# Fitting a minibinder to the strand face of a Clostridium DUF4912 protein

The surface this binder covers is a set of strands and their adjoining loops, with hydrophobic and aromatic side chains bordered by polar ones. It belongs to a DUF4912 domain-containing protein from Clostridium, and the 94-residue minibinder lays two helices against it. All structures and binding effects here are computed, not measured.

Target sequence: MTQYEKSNIVLMVQSAHVVFCYYNISPMTIKEFEDIYGQDSWRNSKPILKVYEVKDGITKEIETIHLDSFADNWYINLKESNLNVFVKLGRLLPTGKLVFIAASNNVTTPRDTESENIEVHYINIRGNRLD

Starting binder: MINIYGNATEEEIKLYLMVVKERKEKARRLLEELKEGKVSPEELFRIKKTFFSIARFLDMFRKYYPELITENEEHRKNAEELKEILKEIKKLLQ

Here is the predicted structure of the unmutated complex.
Amino acid sequence: MTQYEKSNIVLMVQSAHVVFCYYNISPMTIKEFEDIYGQDSWRNSKPILKVYEVKDGITKEIETIHLDSFADNWYINLKESNLNVFVKLGRLLPTGKLVFIAASNNVTTPRDTESENIEVHYINIRGNRLD
Amino acid sequence: MINIYGNATEEEIKLYLMVVKERKEKARRLLEELKEGKVSPEELFRIKKTFFSIARFLDMFRKYYPELITENEEHRKNAEELKEILKEIKKLLQ
């Protein structure tokens, strides 16, 4: 059952300037990727996270994150509050081709005045994996 | 406080539950490591960092997604189970 589920990438709000990203890569996604790009192409590719802002119906890429190879989660720092964002997970092949695997849901982060008292209680996060 | 429950699709609600369950299972594995004993200083540092990351996740989930907890029994059950596991870990870390 779980080995046949599609890959998922989920965003959840953590503060005005931080969103939590979790992703689960299915074995079927890896198999389909390697059917197209060759044996061992997955292990030879690099994980990339592209962050997009949606404002007034316009989608704009605002950041590229080079993920740790074994990470399954990432805290993303945003330069502004009150942003509508989503992400796409991709694999960067040695050839320089970026292949997108999955796209997340959208979230809207709170304004600074709505969330500021929460971030003080936890460790400093710079979009790095903490697990 | 931001209430997003009315905006989440059924698919998103299921995906959020998958995340809560994953966080719970990771916390459960941390608890098992602590109960086995003989944890090196390096392993203890990692366990503490992971504990705080999961605790932060639960606090933010309860703050920003409160209606999932109040109106969805499966979410509530898993969030409460995670909370209890984190309490046990906290006792062992003290």

In the starting model, binder helix 1 runs over target N8, V10, M12 and Y22, while helix 2 reaches M12, Q14, F20 and Y75. Each candidate is built on the baseline, the best design so far, and compared with it. Substitutions always refer to the binder.

## The strand face under both helices

M60I is predicted to make the binder less potent. M60, on helix 2, rests against target Q14, whereas the isoleucine candidate has no reliable pose. A shorter, branched side chain may lack methionine's reach and flexibility.

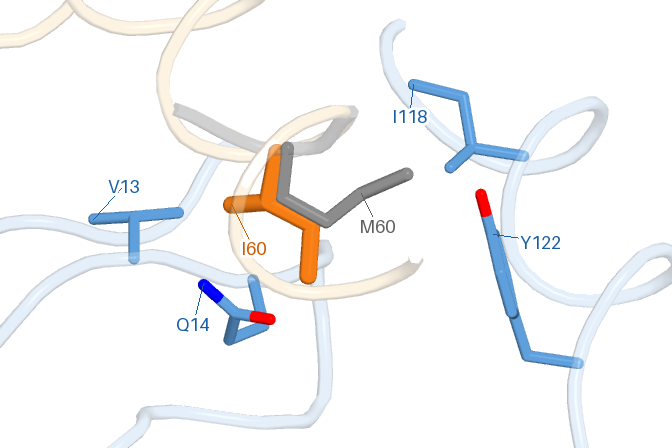
M60I overlaid on the earlier pose near target V13, Q14, I118 and Y122, with the old side chain gray, the new one orange and target residues blue. These views use one predicted model apiece and draw its polar contacts as dashes; the description keeps to bonds found in a majority of the models.

The L15N candidate is modelled as a much worse binder than the baseline. L15, on helix 1, covers target N8 and V10, and with asparagine the model cannot place the binder confidently. A polar amide is probably a poor partner for valine.

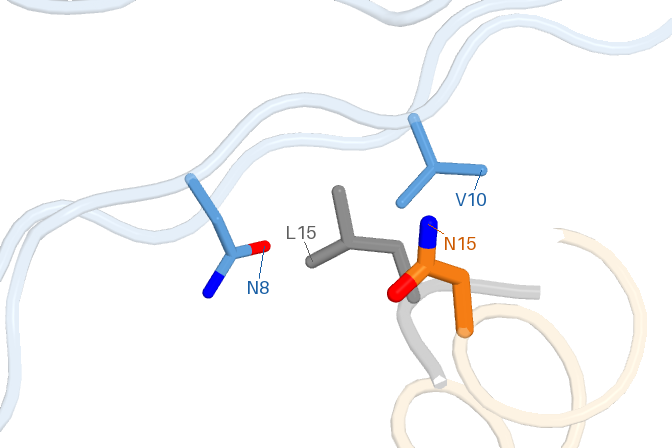
L15N beside target N8 and V10.

E22H looks like a far better binder in the prediction. The helix 1 glutamate touches target Y22 but sits near the like charge of target D72. Histidine removes that clash, hydrogen bonds to Y22 and fits against both Y22 and N24, which plausibly explains the gain. As the pose shifts, binder S53 finds a hydrogen bond to target N73 and binder L15 meets target N105, though binder Y16 loses its bond to N105. E22H joins the baseline.

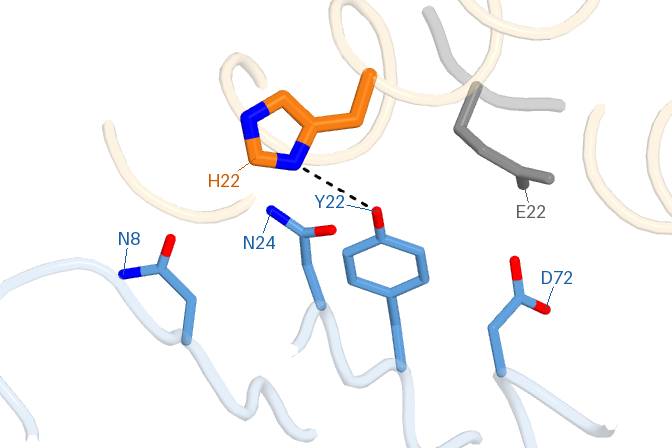
E22H among target N8, Y22, N24 and D72.

L58Y renders the binder much less potent in the model. Neither residue makes steady contact with the target from this helix 2 position, so the effect is presumably indirect. The binder moves, gaining some helix 1 contacts but losing the L15 and S53 contacts with target N105 and N73.

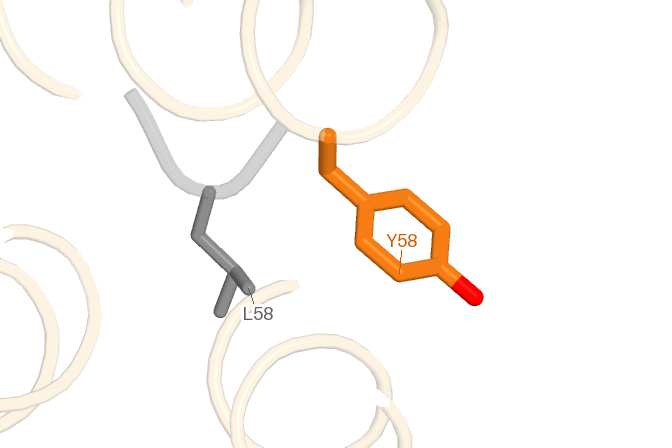
L58Y, with no target residue close enough to draw.

The L15A+K26Y candidate is predicted to bind far worse than the baseline. On helix 1, L15 lies against target V10 and N105, and K26 forms a salt bridge with target D72. The candidate gives up both hydrophobic bulk and a positive charge, and its pose is uncertain. The two effects cannot be separated.

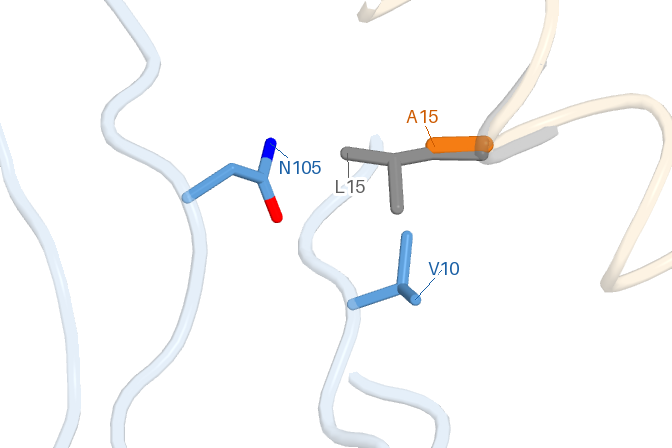
L15A overlaid on the earlier pose, next to target V10 and N105.

## The polar rim around target N24, N73 and Y75

H22S looks like a much weaker binder in the model. Serine keeps the hydrogen bond and contact with target Y22 but no longer reaches N24, and the pose changes. The hydrogen bond alone apparently cannot replace the histidine ring.

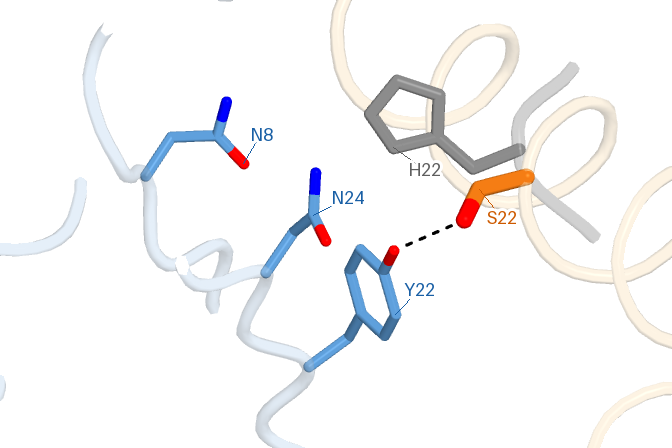
H22S near target N8, Y22 and N24.

V19L+S53H is predicted to lower potency. On helix 1, valine touches target V10 and Y22, while leucine touches Y22 and N24. On helix 2, histidine replaces serine's hydrogen bond to target N73 with a backbone one, bonds to D68 and leans on D68, F70 and A71. Meanwhile binder L15 and Y16 slip off target V10. The new contacts may not repay that displacement, but neither substitution can be blamed individually.

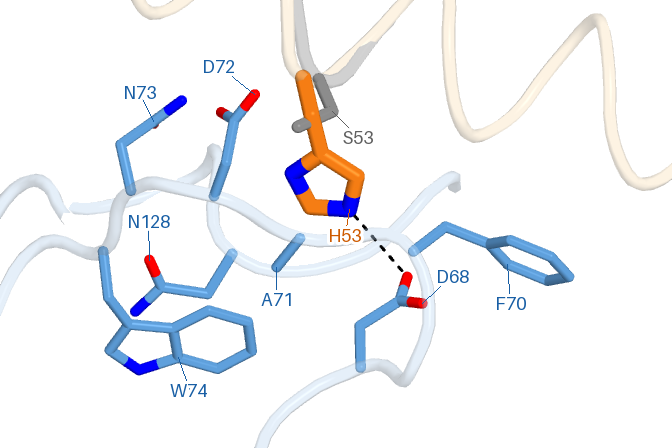
S53H, with the old binder overlaid on the new pose, near target D68, F70, A71 and N73.

The S53Q candidate is a far worse binder than the baseline by prediction. Glutamine loses serine's hydrogen bond to target N73 and only grazes Y75. Binder H22 also loses its bond to target Y22 as the pose moves. Together with the histidine candidate, this suggests that larger side chains here disturb the seating.

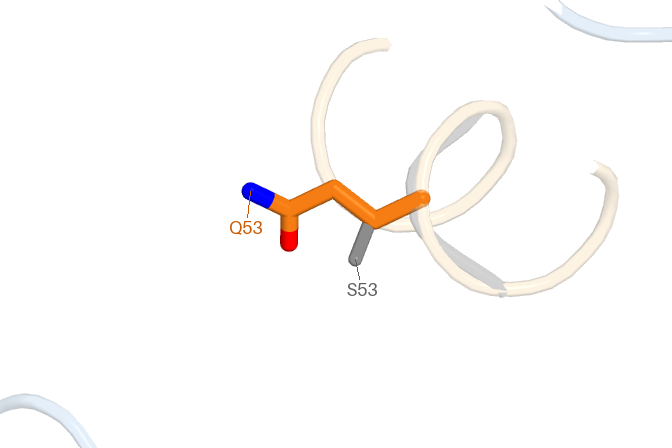
S53Q, with the old binder overlaid on the new pose and no target residue close enough to draw.

R56F looks far weaker in the computed complex. Both arginine and phenylalanine lie against target Y75 from helix 2, although the pose shifts. The contacts do not explain the loss. Arginine's charge or flexibility may matter beside that aromatic ring.

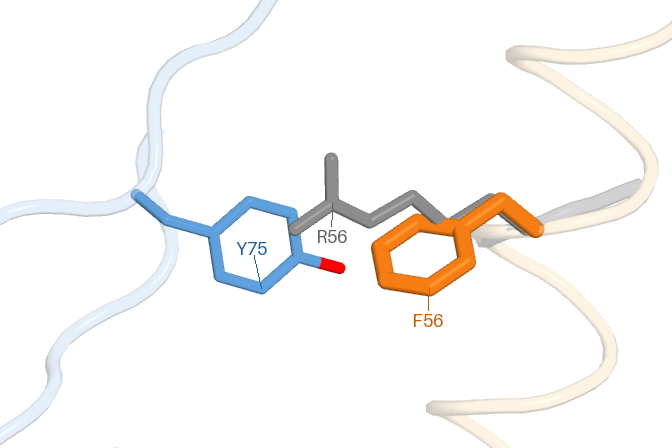
R56F against target Y75, with the old binder overlaid on the new pose.

## The periphery and the contacts near target Y22 and M12

I2K+F45E renders the binder more potent in the model. Position 2, in the N-terminal loop, and position 45, on helix 2, have no steady target contact before or after. Both trade a hydrophobic side chain for a charged one, and in the adjusted pose binder M60 reaches target M12. The benefit seems indirect and cannot be assigned to either substitution. Both enter the baseline.

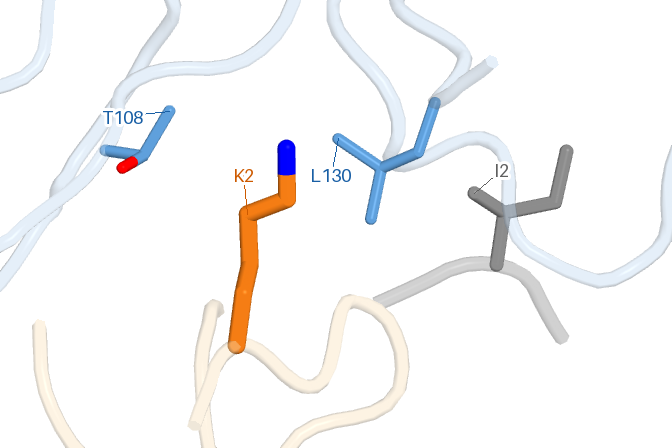
I2K near target T108 and L130, with the old binder overlaid on the new pose.

The H22Y candidate is computed to be a much worse binder than the baseline. The new tyrosine still touches target Y22 and hydrogen bonds to target D72, but gives up histidine's bond to Y22 and contact with N24. Binder M60 also leaves target M12 and F20. The larger ring seems to push the binder out of register.

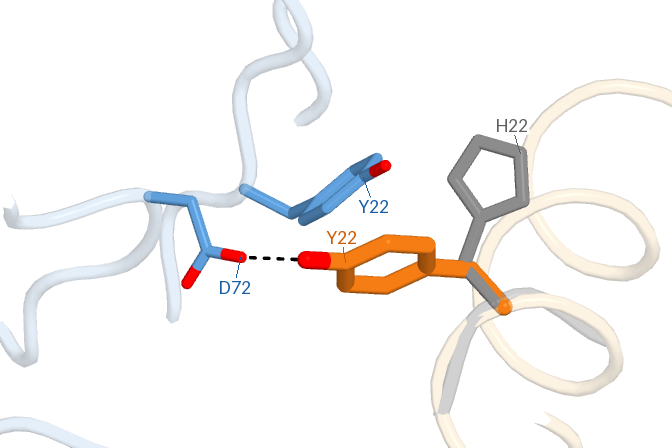
H22Y beside target Y22 and D72, with the old binder overlaid on the new pose.

H22T looks much weaker by prediction. Threonine touches target Y4 and N24 but loses Y22 entirely, and binder F57 comes off target M12. Serine retains only Y22 of the original pair and threonine only N24, suggesting that the position needs to engage both.

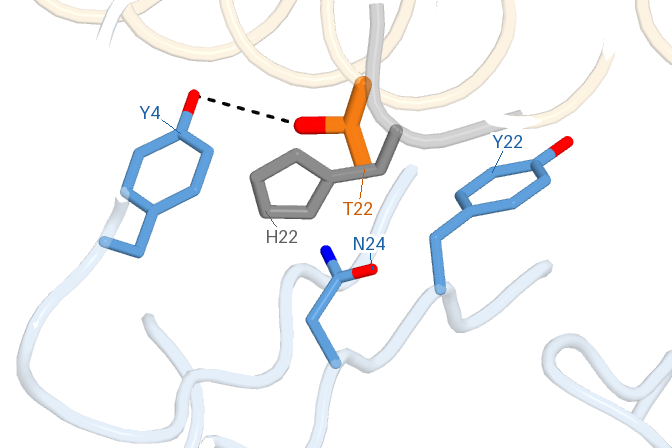
H22T near target Y4, Y22 and N24.

M60I, tried on the present baseline, is predicted to make the binder far less potent. Methionine now spans target M12, Q14 and F20. Isoleucine keeps Q14 and picks up Y75 in a shifted pose, but abandons the hydrophobic M12 and F20. That again points to the value of a long, unbranched chain.

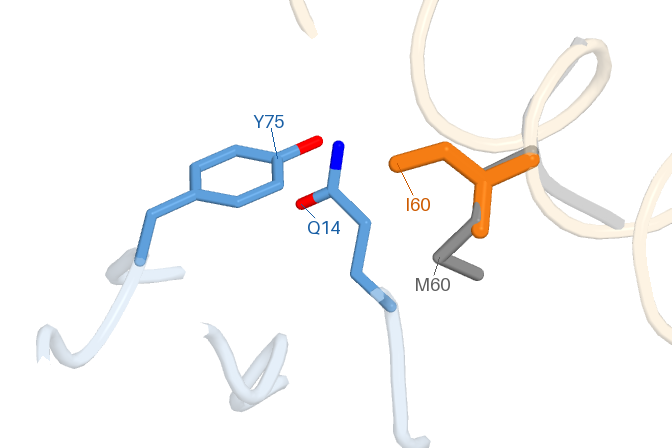
M60I near target Q14 and Y75, with the old binder overlaid on the new pose.

The Y16P candidate is modelled as a far worse binder than the baseline. Tyrosine covers target V10 and M12, while proline reaches only M12. Proline also lacks the backbone NH that a helix uses, so it may distort helix 1. Across the interface, binder S53 loses target N73, and binder M60 loses target M12 and F20.

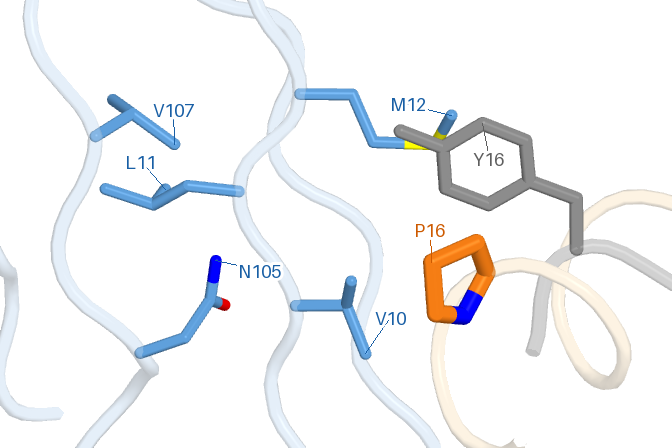
Y16P near target V10, L11, M12, N105 and V107.

H22K looks like a much poorer binder in the model. Lysine merely brushes target Y22 and N24, without histidine's hydrogen bond, and binder L15 loses target N105. A positive charge near target D72 is apparently no substitute for a well-fitted ring.

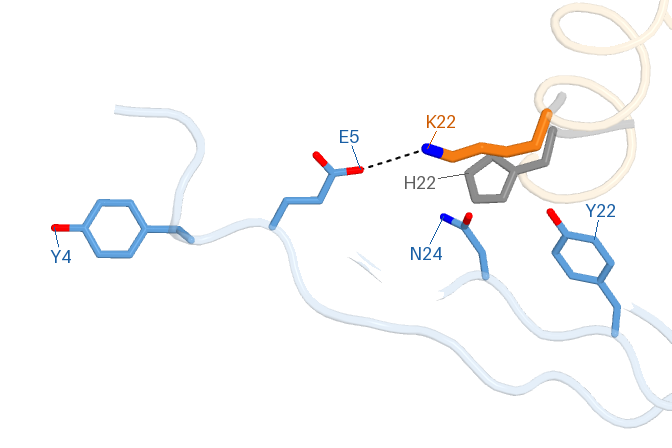
H22K near target Y4, E5, Y22 and N24.

## The N-terminal loop and the strand edge at target V13

K2D is predicted to render the binder much less potent. Neither lysine nor aspartate contacts the target steadily, but the pose moves and binder M60 loses target M12. A longer-range charge effect is possible, though the contacts leave the cause open.

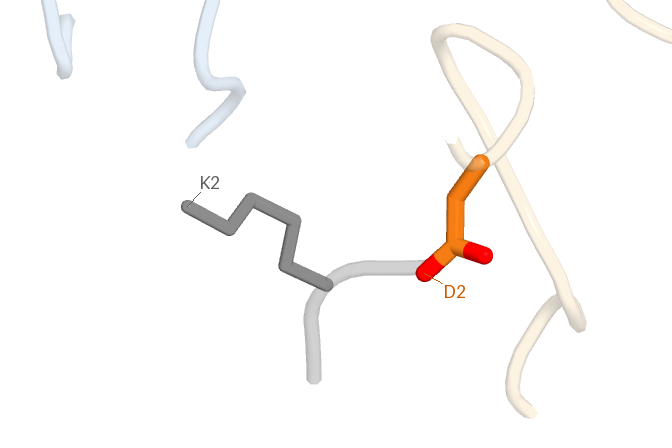
K2D, with the old binder overlaid on the new pose and no target residue close enough to draw.

The Y64S candidate is a better predicted binder than the baseline. At the end of helix 2, tyrosine rests on target Q14, whereas serine hydrogen bonds to the backbone of V13 and Q14. A small hydroxyl side chain probably lets the helix approach the strand's exposed backbone. Binder F61 loses target M12, but binder V19 gains it, and binder Y16 bonds to the backbone of target L11. Y64S is kept.

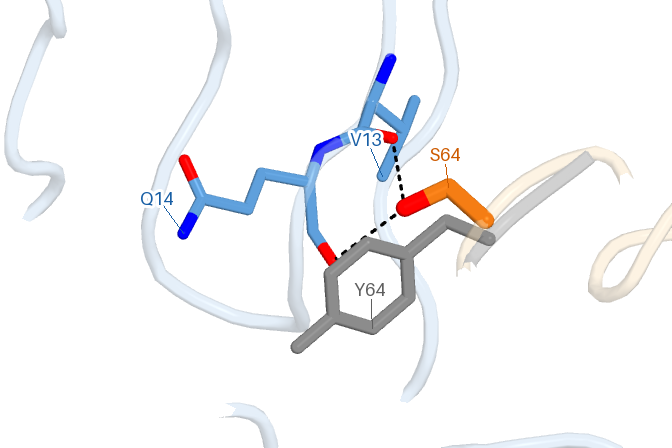
Y64S beside target V13 and Q14.

## What this target wants

The best design carries I2K+E22H+F45E+Y64S. It is predicted to bind far better than the starting design, with a confidently modelled interface.

Final binder: MKNIYGNATEEEIKLYLMVVKHRKEKARRLLEELKEGKVSPEELERIKKTFFSIARFLDMFRKSYPELITENEEHRKNAEELKEILKEIKKLLQ

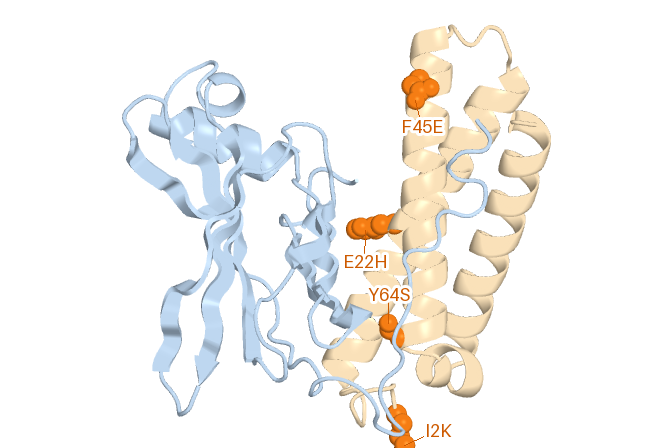
The final complex, with the target pale blue, the binder pale orange and side chains that differ from the start shown as orange spheres.

The predictions favor hydrophobic cover over target V10, M12 and F20, supplied by binder L15, Y16, V19, F57 and M60. Leucine suits position 15, and flexible methionine suits position 60. At position 22 they favor histidine, which hydrogen bonds to target Y22 while also touching N24.

Around that core, the favored arrangement has small serines at binder 53 and 64, bonding to target N73 and the V13 and Q14 backbone, with arginine at 56 against target Y75. In the final model, binder R23 and K26 pair with target D72, and binder Y5 and Y65 add backbone hydrogen bonds at the strand edge, although none of these four is tested alone.

The models argue against a polar residue at binder 15, proline at 16, glutamine at 53, phenylalanine at 56, isoleucine at 60, and every tested alternative to histidine at 22. Positions without steady target contact also need care: the predictions favor lysine at 2 together with glutamate at 45, and disfavor aspartate at 2 and tyrosine at 58.